# Reading a Nanobody Interface on YhbY

## How the starting design sits

The target is YhbY, a ribosome assembly RNA-binding protein from Gammaproteobacteria; the sequence shown may be one domain of it. The binder is a nanobody of 118 residues. Everything here is computed, not measured: both the structures and the effects on binding come from modelled complexes and how sound their interfaces look.

Target sequence: MSLQARERRNLRRVGHHLDPVVTIGDGGVSDGVIAETNRALKDHELIKVRLPAVEREDRRALADALCAACRAELVQSIGRIVLIYRAAAEPDPNKSNVLRHQLAR

Starting nanobody sequence: QVQLQESGGGLVQPGGSLRLSCAASGSTSSILITGWYRQVPGKERELVATILDNGNPYFADSARGRFTISRGNAKNTVYLQMNNLKPEDTAVYYCWSLSNLGGLRSTWGQGTQVTVSS

Predicted complex (target, then binder):
């Protein structure tokens, strides 16, 4: 499943001011990090994840591994932060960053 | 330090199977995650599959259902079993590992060519 360019641009705009809600630590992409990320995606659909302070190539590899494990799309990567997306089957308008942004318009 | 050596690539017809091996040496007890990436010339490397130190596997969409990843009995070798191969699976396959050696550090292998051609 792949996002089109217009969808990516919109998600980047929505995500601009979000704070990270998941952090990948010295354990890398663990089952615990995966479970936490899946819960955050289910609740919010669009989230930021903080990566560890490692080389850029390693940060990209960690982000790719996390997205594969969570079936999420990598929307944007800036420094140690990645913005990732997974549409929820039944998004909650009080929790979804995408729906909350649409309603605040 | 961790060193990785891939093997098992080759030429296979569509629908065929190959098993890639990634043998790790050096500080192998520090490995947290091992994975396979692949690269077609002119494109970026893309993830295929990973396996955590506890044996849990994860797959990119392109590999899910056709490929499996496992660890050998000695735990220093990771295998990628590729079934029902298609021409679009043609690429150089790289082994990658992430270790904690007083900080996170990655290592890439040299790559092994997989060619799927009728």
């Amino acid at each position: 499943m792949s996002l089109q360019a217009r969808e990516r641009r919109n998600l980047r705009r929505v995500g601009h001011h979000l704070d990270p809600v998941v952090t990948i630590g010295d354990g890398g992409v663990s089952d615990g990090v995966i479970a936490e990320t899946n819960r955050a995606l289910k609740d919010h659909e669009l989230i930021k994840v903080r990566l560890p302070a490692v080389e850029r190539e390693d940060r990209r590899a960690l982000a790719d591994a996390l997205c594969a494990a969570c079936r999420a799309e990598l929307v944007q990567s800036i420094g140690r932060i990645v913005l990732i997306y997974r549409a929820a089957a039944e998004p909650d308008p009080n929790k979804s960053n995408v729906l909350r942004h649409q309603l605040a318009r | 330090q961790v060193q990785l050596q891939e093997s098992g690539g080759g030429l296979v017809q569509p629908g065929g199977s190959l098993r890639l091996s990634c043998a790790a040496s050096g500080s192998t007890s520090s490995i947290l995650i091992t994975g396979w990436y692949r690269q077609v010339p002119g494109k970026e490397r893309e993830l295929v599959a990973t396996i955590l130190d506890n044996g849990n596997p994860y797959f990119a969409d392109s590999a899910r259902g056709r490929f499996t990843i496992s660890r050998g009995n000695a735990k220093n070798t990771v295998y990628l079993q590729m079934n029902n191969l298609k021409p679009e699976d043609t690429a150089v396959y790289y082994c990658w590992s992430l270790s904690n050696l007083g900080g996170l550090r990655s290592t890439w292998g040299q790559g092994t060519q997989v060619t799927v051609s009728s």

Numbering runs sequentially along each chain, not by an antibody scheme.

The nanobody covers two target helices and the glycine-rich loop before the first of them. From CDR1, Leu32 rests on the target's Gly27. From CDR2, Asn54 and Asn56 hydrogen-bond to the target's Asp31, while Tyr58 lies over Ile34 and Ala69. From CDR3, Trp96 covers Ala61, Leu98 meets Leu62, Leu104 touches Asp26 and Pro52, and Ser106 hydrogen-bonds to Asp58. Framework residues Tyr37, Leu47 and Trp108 add contacts along the second helix. Arg64 sits close to the target's Arg71, a pairing of like charges. This design is the first baseline.

## CDR2 beside the CDR3 loop

Trial 1. Problem: Is it true that Thr50Ile/Tyr58Leu, two edits in CDR2, would leave binding to the target unaffected?

Solution: No, binding is predicted to drop sharply, so the baseline stands. Thr50 has only a light touch on the target's Ala65, whereas Tyr58 covers Ile34 and Ala69. The model finds no placement it trusts for the variant, so its new contacts can't be read. Leucine is greasy but lacks tyrosine's broad ring, which may be part of the loss; the pair doesn't separate the two edits.

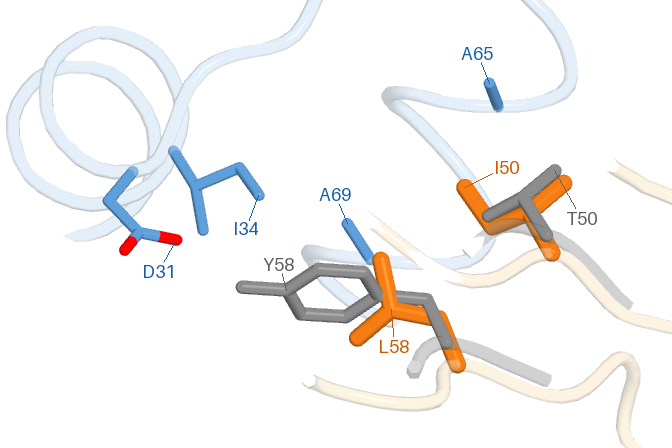
Close-up of Thr50Ile/Tyr58Leu, with old side chains in gray, new ones in orange and the target's Asp31, Ile34, Ala65 and Ala69 in blue. The close-ups each come from a single predicted structure, whose polar contacts are dashed; only those that persist from model to model count as bonds in the text.

Trial 2. Problem: Consider Tyr58Glu/Asn100Arg, one edit in CDR2 and one in CDR3. Does it raise, lower, or preserve binding to the target?

Solution: It is predicted to lower it by a large margin, and neither edit is kept. Tyr58 again gives up its place over Ile34 and Ala69, and Asn100 had only grazed Asp26. No trustworthy pose emerges. Glutamate removes the aromatic ring from a largely nonpolar patch, a likely contributor, though Asn100Arg may also matter.

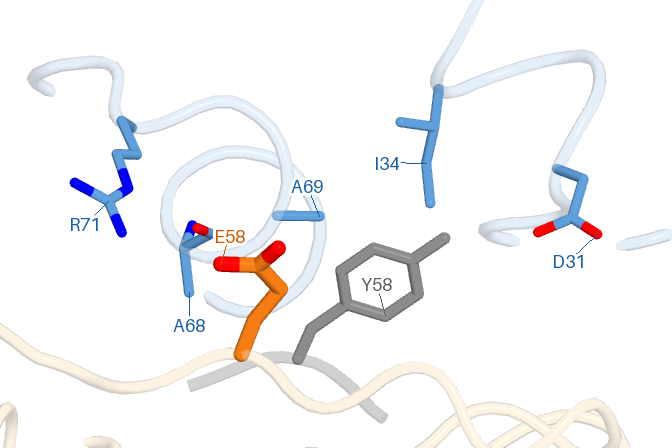
Close-up of Tyr58Glu beside the target's Asp31, Ile34, Ala68, Ala69 and Arg71.

Trial 3. Problem: For binding to the target, is the Leu98Pro/Leu104Phe variant, edited twice in CDR3, an upgrade or a downgrade?

Solution: A downgrade, and a large one by prediction; the baseline is unchanged. Leu98 had rested on Leu62, and Leu104 on Asp26 and Pro52. The variant has no reliable modelled position to compare. Proline is smaller than leucine and stiffens the chain, so it may fill the space near Leu62 poorly, but the effect of Leu104Phe can't be told apart.

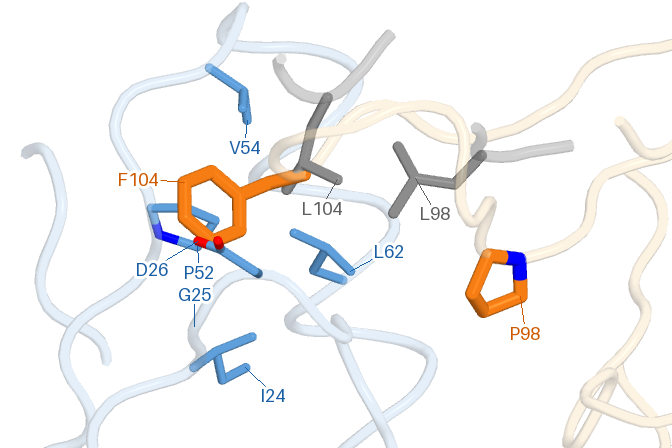
Close-up of Leu98Pro/Leu104Phe near the target's Asp26, Pro52, Val54 and Leu62.

## CDR1 and the Asp31 corner

Trial 4. Problem: Is it true that Leu32Lys/Phe59Tyr/Ser106Ile, spread over CDR1, CDR2 and CDR3, would leave binding to the target unaffected?

Solution: Yes, essentially unaffected by prediction, and the baseline is kept as it was. Lys32 has a weaker hold on Gly27 than Leu32 did, and residue 59 still only brushes Ala68. Ile106 swaps the hydrogen bond to Asp58 for simple contact. Elsewhere, Ile33 now meets Val29 and Tyr37 hydrogen-bonds to Asp64. These gains may offset the losses.

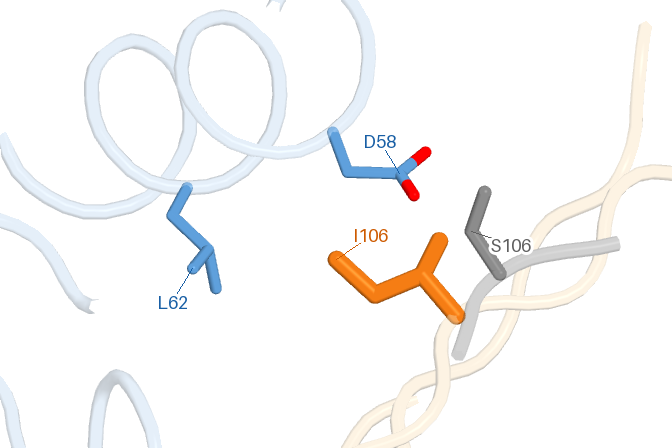
Close-up of Ser106Ile with the target's Asp58 and Leu62.

Trial 5. Problem: Consider Leu52Ser/Asn56Gln, both in CDR2. Does it raise, lower, or preserve binding to the target?

Solution: It is predicted to lower it greatly, so both edits are dropped. Leu52 had lightly touched Val29, Ser30 and Asp31, and Asn56 had hydrogen-bonded to Asp31. The model can't place the variant with confidence. Serine offers less greasy surface and glutamine is longer than asparagine; either change could disturb this corner, and the trial doesn't say which does.

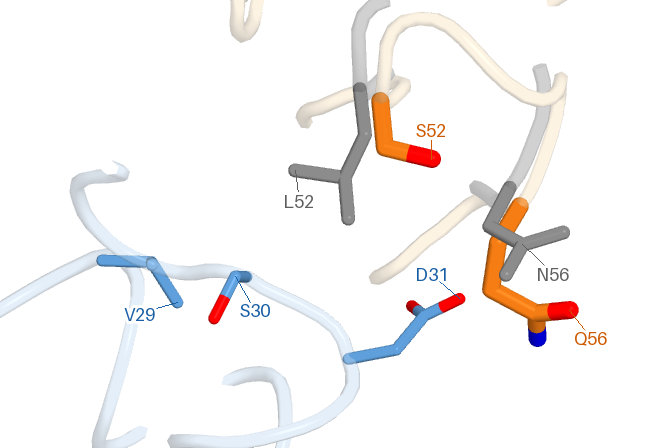
Close-up of Leu52Ser/Asn56Gln around the target's Val29, Ser30 and Asp31.

Trial 6. Problem: For binding to the target, is the Asn56Gln/Tyr58Asp variant, again within CDR2, an upgrade or a downgrade?

Solution: A downgrade, predicted to be large, and the baseline remains. The old contacts were Asn56 to Asp31 and Tyr58 over Ile34 and Ala69; the new ones are unreadable for want of a dependable pose. Aspartate, like the leucine and glutamate already tried at 58, lacks the ring, which fits the result. Asn56Gln still shares the blame.

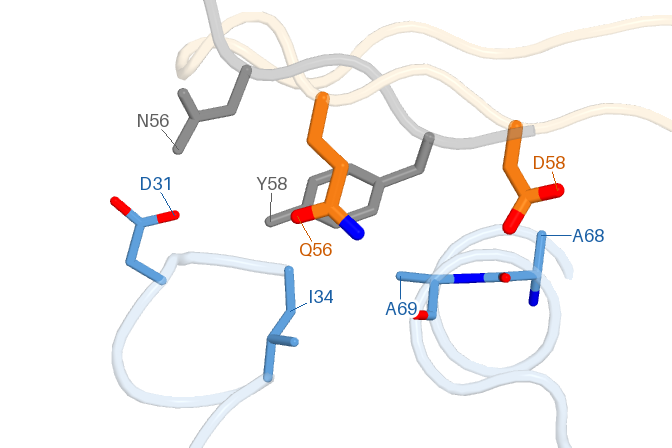
Close-up of Asn56Gln/Tyr58Asp beside the target's Asp31, Ile34, Ala68 and Ala69.

## The CDR3 loop and its neighbours

Trial 7. Problem: Is it true that Thr34Val/Leu98Trp, one edit in CDR1 and one in CDR3, would leave binding to the target unaffected?

Solution: No, binding is predicted to rise by a large margin. Both edits join the baseline. Residue 34 has no steady contact with the target before or after. Trp98, however, reaches beyond Leu62 to Gly28, Pro52 and Val54, and hydrogen-bonds to the backbone of Asp26. Ile33 now meets Gly28 and Val29, and Trp96 hydrogen-bonds to Asp58. The larger aromatic side chain probably explains much of the gain, though Thr34Val isn't tested alone.

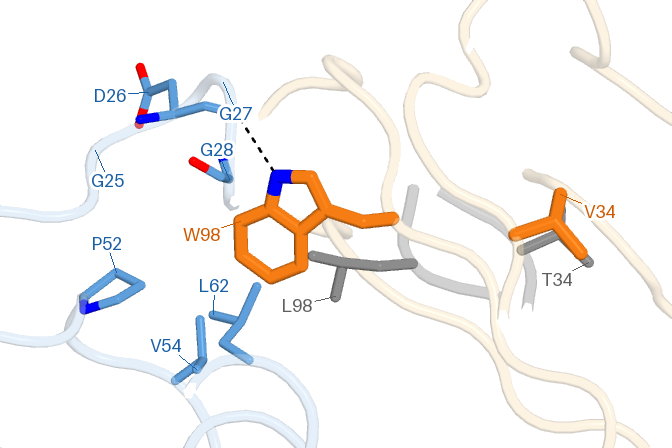
Close-up of Thr34Val/Leu98Trp with the target's Asp26, Gly28, Pro52, Val54 and Leu62.

Trial 8. Problem: Consider Ile33Tyr/Asn54Gln/Tyr58Asp, one edit in CDR1 and two in CDR2. Does it raise, lower, or preserve binding to the target?

Solution: It is predicted to lower it sharply, and the baseline keeps its original residues here. Tyr33 holds the same contacts with Gly28 and Val29 that Ile33 had. Gln54 loses its hydrogen bond to Asp31, as does the unedited Asn56. Asp58 touches Ala68 and Ala69 but gives up Ile34 and the hydrogen bond Tyr58 now makes to Asp31. Losing the tyrosine ring again fits the drop, without proving its share.

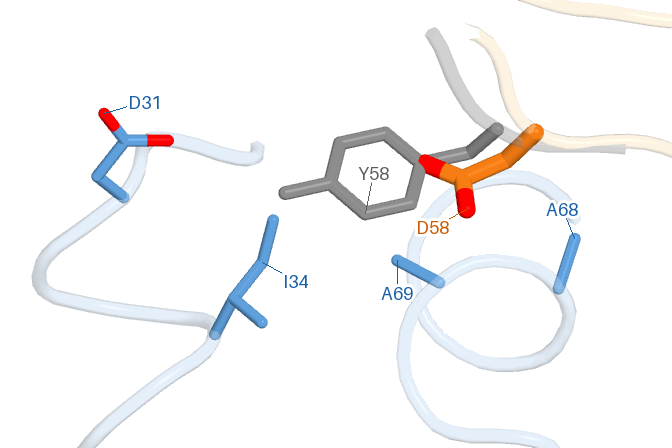
Close-up of Tyr58Asp next to the target's Asp31, Ile34, Ala68 and Ala69.

Trial 9. Problem: For binding to the target, is the Leu32Ile/Thr50Leu/Arg105Phe variant, with one edit in each CDR, an upgrade or a downgrade?

Solution: A downgrade by prediction, plain but not extreme, so none of the three is adopted. Ile32 still rests on Gly27, and Leu50 gains firmer contact with Ala65. Arg105 had formed a salt bridge with Asp26; Phe105 has no steady contact, and Trp96 loses its hydrogen bond to Asp58. An uncharged ring can't replace the charge pairing, a plausible cause.

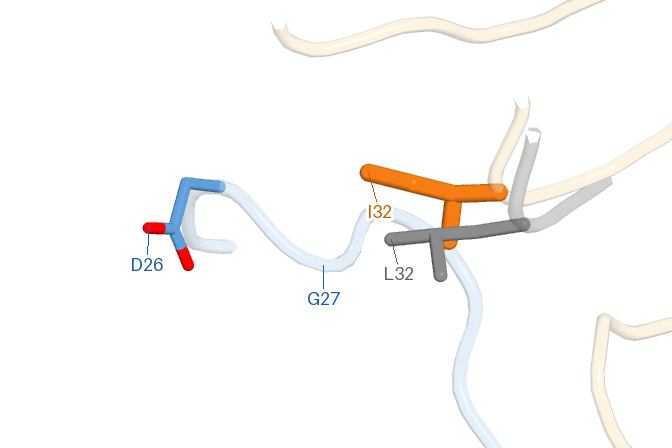
Close-up of Leu32Ile near the target's Asp26 and Gly27.

## The centre of CDR2 and the acidic side

Trial 10. Problem: Is it true that Thr50Ile/Leu52Asn, both in CDR2, would leave binding to the target unaffected?

Solution: Yes, essentially unaffected in the prediction, and the baseline isn't updated. Ile50 settles more firmly on Ala65 than Thr50 did. Asn52 trades light contacts for a hydrogen bond to Asp31, while Tyr58 loses its own bond to that residue. Gains and losses may roughly cancel.

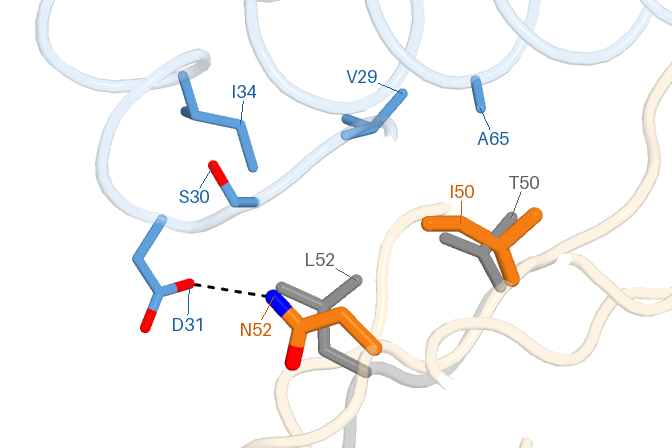
Close-up of Thr50Ile/Leu52Asn around the target's Val29, Asp31, Ile34 and Ala65.

Trial 11. Problem: Consider Arg105Tyr/Ser106Leu, neighbours in CDR3. Does it raise, lower, or preserve binding to the target?

Solution: It is predicted to lower it greatly, leaving the baseline in place. Tyr105 has no steady contact, so the salt bridge to Asp26 is gone. Leu106 touches Val54 and Asp58 but gives up Ser106's hydrogen bond to Asp58. Tyr58 and Trp96 also lose hydrogen bonds, to Asp31 and Asp58. The missing positive charge is a reasonable suspect, but the edits are not separated.

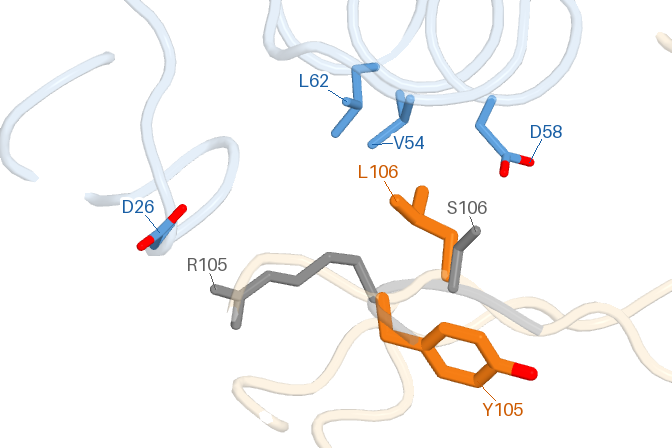
Close-up of Arg105Tyr/Ser106Leu with the target's Asp26, Val54, Asp58 and Leu62.

## Between the glycine-rich loop and the helices

Trial 12. Problem: For binding to the target, is the Leu52Asn/Trp98Leu variant, edited in CDR2 and CDR3, an upgrade or a downgrade?

Solution: A downgrade, with a large predicted loss; Trp98 stays in the baseline. It had spanned Gly28, Pro52, Val54 and Leu62 and hydrogen-bonded to the backbone of Asp26. No confident arrangement replaces that. Since Leu52Asn is tolerated beside Thr50Ile in trial 10, the smaller side chain at 98 is the likelier problem, though this is only an inference.

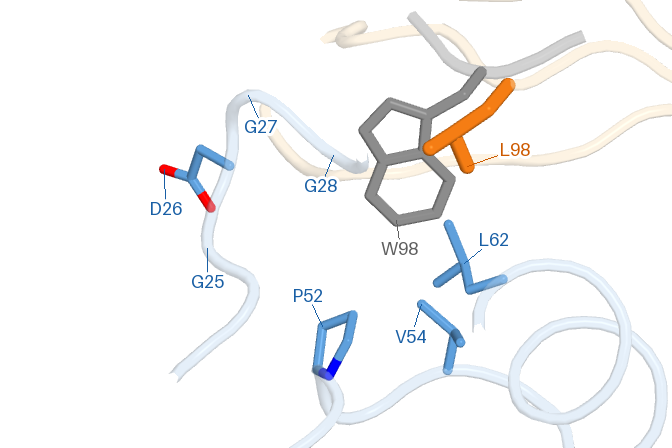
Close-up of Trp98Leu among the target's Asp26, Gly28, Pro52, Val54 and Leu62.

Trial 13. Problem: Is it true that Thr50Tyr/Phe59Tyr, two edits in CDR2, would leave binding to the target unaffected?

Solution: No, binding is predicted to drop plainly, and the baseline holds. Tyr50 actually gains contact with Ala65, including a hydrogen bond to its backbone, and Leu52 now rests on Asp31. Residue 59 still only skims Ala68. Against this, Trp96 loses its hydrogen bond to Asp58. The contacts alone don't fully explain the drop.

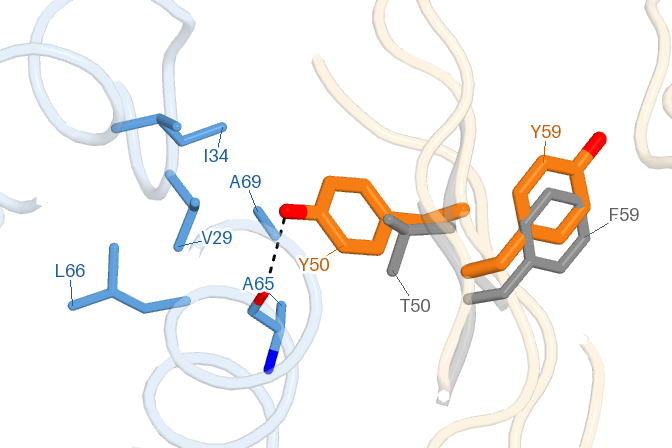
Close-up of Thr50Tyr/Phe59Tyr near the target's Val29, Ile34, Ala65 and Ala69.

Trial 14. Problem: Consider Ile33Phe/Leu52Asn/Trp98Leu, one edit in each CDR. Does it raise, lower, or preserve binding to the target?

Solution: It is predicted to lower it by a large margin, so nothing carries over. Phe33 touches Val29 and Ala65 but leaves Gly28. Asn52 and Asn100 gain hydrogen bonds, to Asp31 and to the backbone of Asp26. Leu98 keeps only Leu62, and Trp96 loses contact with Leu62 and its bond to Asp58, while Tyr58 loses its bond to Asp31. The reduced aromatic surface at 98 is a likely contributor.

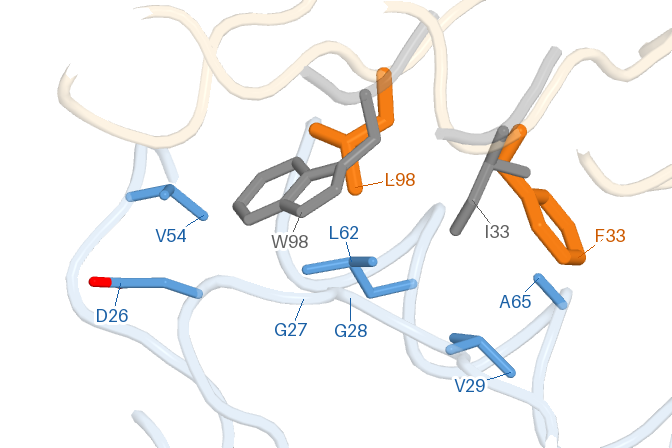
Close-up of Ile33Phe/Trp98Leu with the target's Asp26, Gly28, Val29, Leu62 and Ala65.

## CDR1 near Val29, CDR2 near Ala65

Trial 15. Problem: For binding to the target, is the Ile33Asp/Leu101Gly variant, edited in CDR1 and CDR3, an upgrade or a downgrade?

Solution: An upgrade by prediction, of plain size, and both edits enter the baseline. Ile33 had rested on Gly28 and Val29; Asp33 instead hydrogen-bonds to the backbone of Val29. Residue 101 has no steady contact either way, and Tyr58 loses its bond to Asp31. The new polar contact may help, but Leu101Gly isn't ruled out as a contributor.

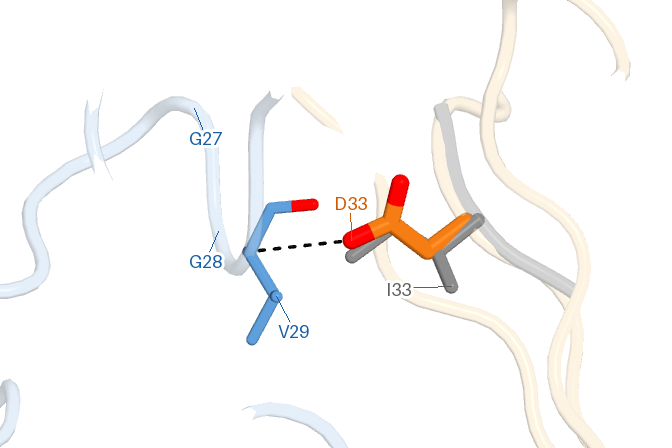
Close-up of Ile33Asp beside the target's Gly27, Gly28 and Val29.

Trial 16. Problem: Is it true that Thr50Ile/Leu52Ile/Ser99Gly, two edits in CDR2 and one in CDR3, would leave binding to the target unaffected?

Solution: No, binding is predicted to rise plainly, and all three edits are carried forward. Ile50 keeps the contact with Ala65, and Ile52 turns a light touch into firmer contact with Val29 and Asp31. Asp33 now also rests on Val29. Residue 99 still just grazes Asp26, and Asn56 loses its hydrogen bond to Asp31. Better nonpolar contact may outweigh that loss, but the three edits share the credit.

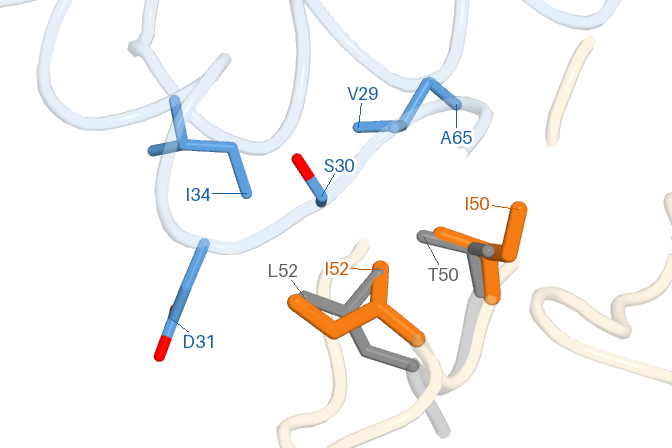
Close-up of Thr50Ile/Leu52Ile with the target's Val29, Asp31, Ile34 and Ala65.

Trial 17. Problem: Consider Ile50Thr/Trp98Leu, one edit in CDR2 and one in CDR3. Does it raise, lower, or preserve binding to the target?

Solution: It is predicted to lower it greatly, so the baseline keeps Ile50 and Trp98. Thr50 only grazes Ala65, and Leu98 only grazes Gly28 and Leu62. Asn100 gains a hydrogen bond to the backbone of Asp26, but Asp33 loses its contact with Val29 and Trp96 its bond to Asp58. Two smaller side chains leave less surface in contact, a likely reason for the fall.

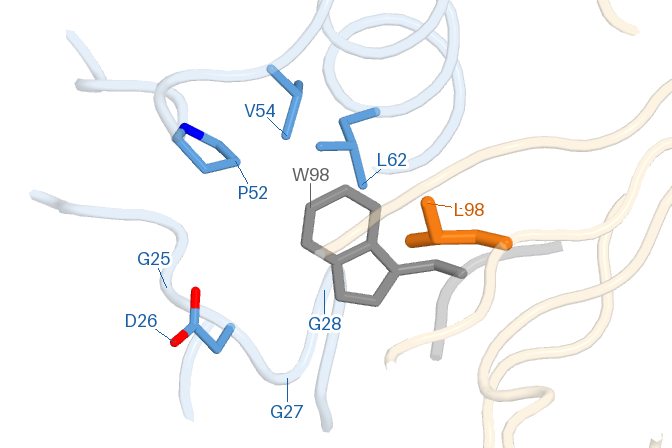
Close-up of Trp98Leu near the target's Asp26, Gly28, Pro52, Val54 and Leu62.

## The final design

The best design is the baseline after trial 16. It carries Ile33Asp, Thr34Val, Thr50Ile, Leu52Ile, Leu98Trp, Ser99Gly and Leu101Gly, and is predicted to bind far better than the start, with a confidently modelled interface.

Final nanobody sequence: QVQLQESGGGLVQPGGSLRLSCAASGSTSSILDVGWYRQVPGKERELVAIIIDNGNPYFADSARGRFTISRGNAKNTVYLQMNNLKPEDTAVYYCWSWGNGGGLRSTWGQGTQVTVSS

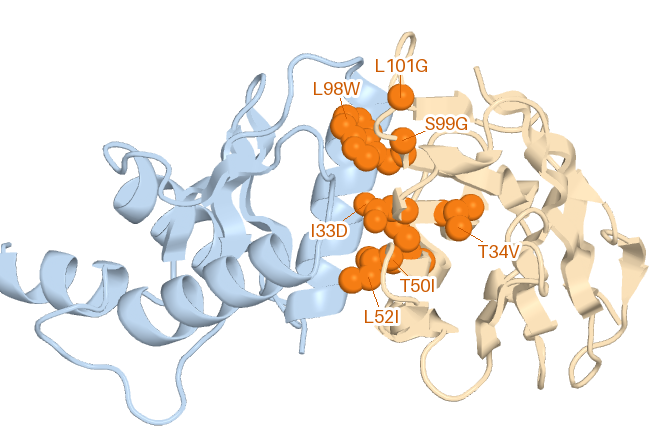
The whole final complex, with the target in pale blue, the binder in pale orange and the side chains that differ from the start as orange spheres.

## What this target wants from a binder

The predictions favor a large aromatic side chain at position 98, where tryptophan spans the target's Gly28, Pro52, Val54 and Leu62. Going back to leucine goes with a large loss each time, though always alongside another edit. Position 58 favors tyrosine over Ile34 and Ala69: leucine, glutamate and aspartate all accompany large drops, again never alone. Its hydrogen bond to Asp31 seems less critical, since it is absent in some designs that hold level or improve.

The target's acidic residues favor partners that are positive or can hydrogen-bond. Arg105 pairs with Asp26, and both uncharged aromatic replacements come with losses. Trp96, Ser106 and Trp108 hydrogen-bond to Asp58 in the final design, and Asn54 to Asp31. Glu44 forms salt bridges with the target's Arg56 and Arg60, whereas Arg64 remains close to Arg71, an unfavorable pairing no trial addresses.

At position 33, a small polar aspartate reaching the backbone of Val29 looks useful. Positions 50 and 52 suit isoleucine, against Ala65 and against Val29 and Asp31. More contact isn't enough by itself: leucine and tyrosine at 50 also meet Ala65, yet both appear in weaker variants. The predictions therefore favor avoiding smaller side chains at 98, ringless ones at 58 and uncharged ones at 105, while single edits would be needed to settle each residue's share.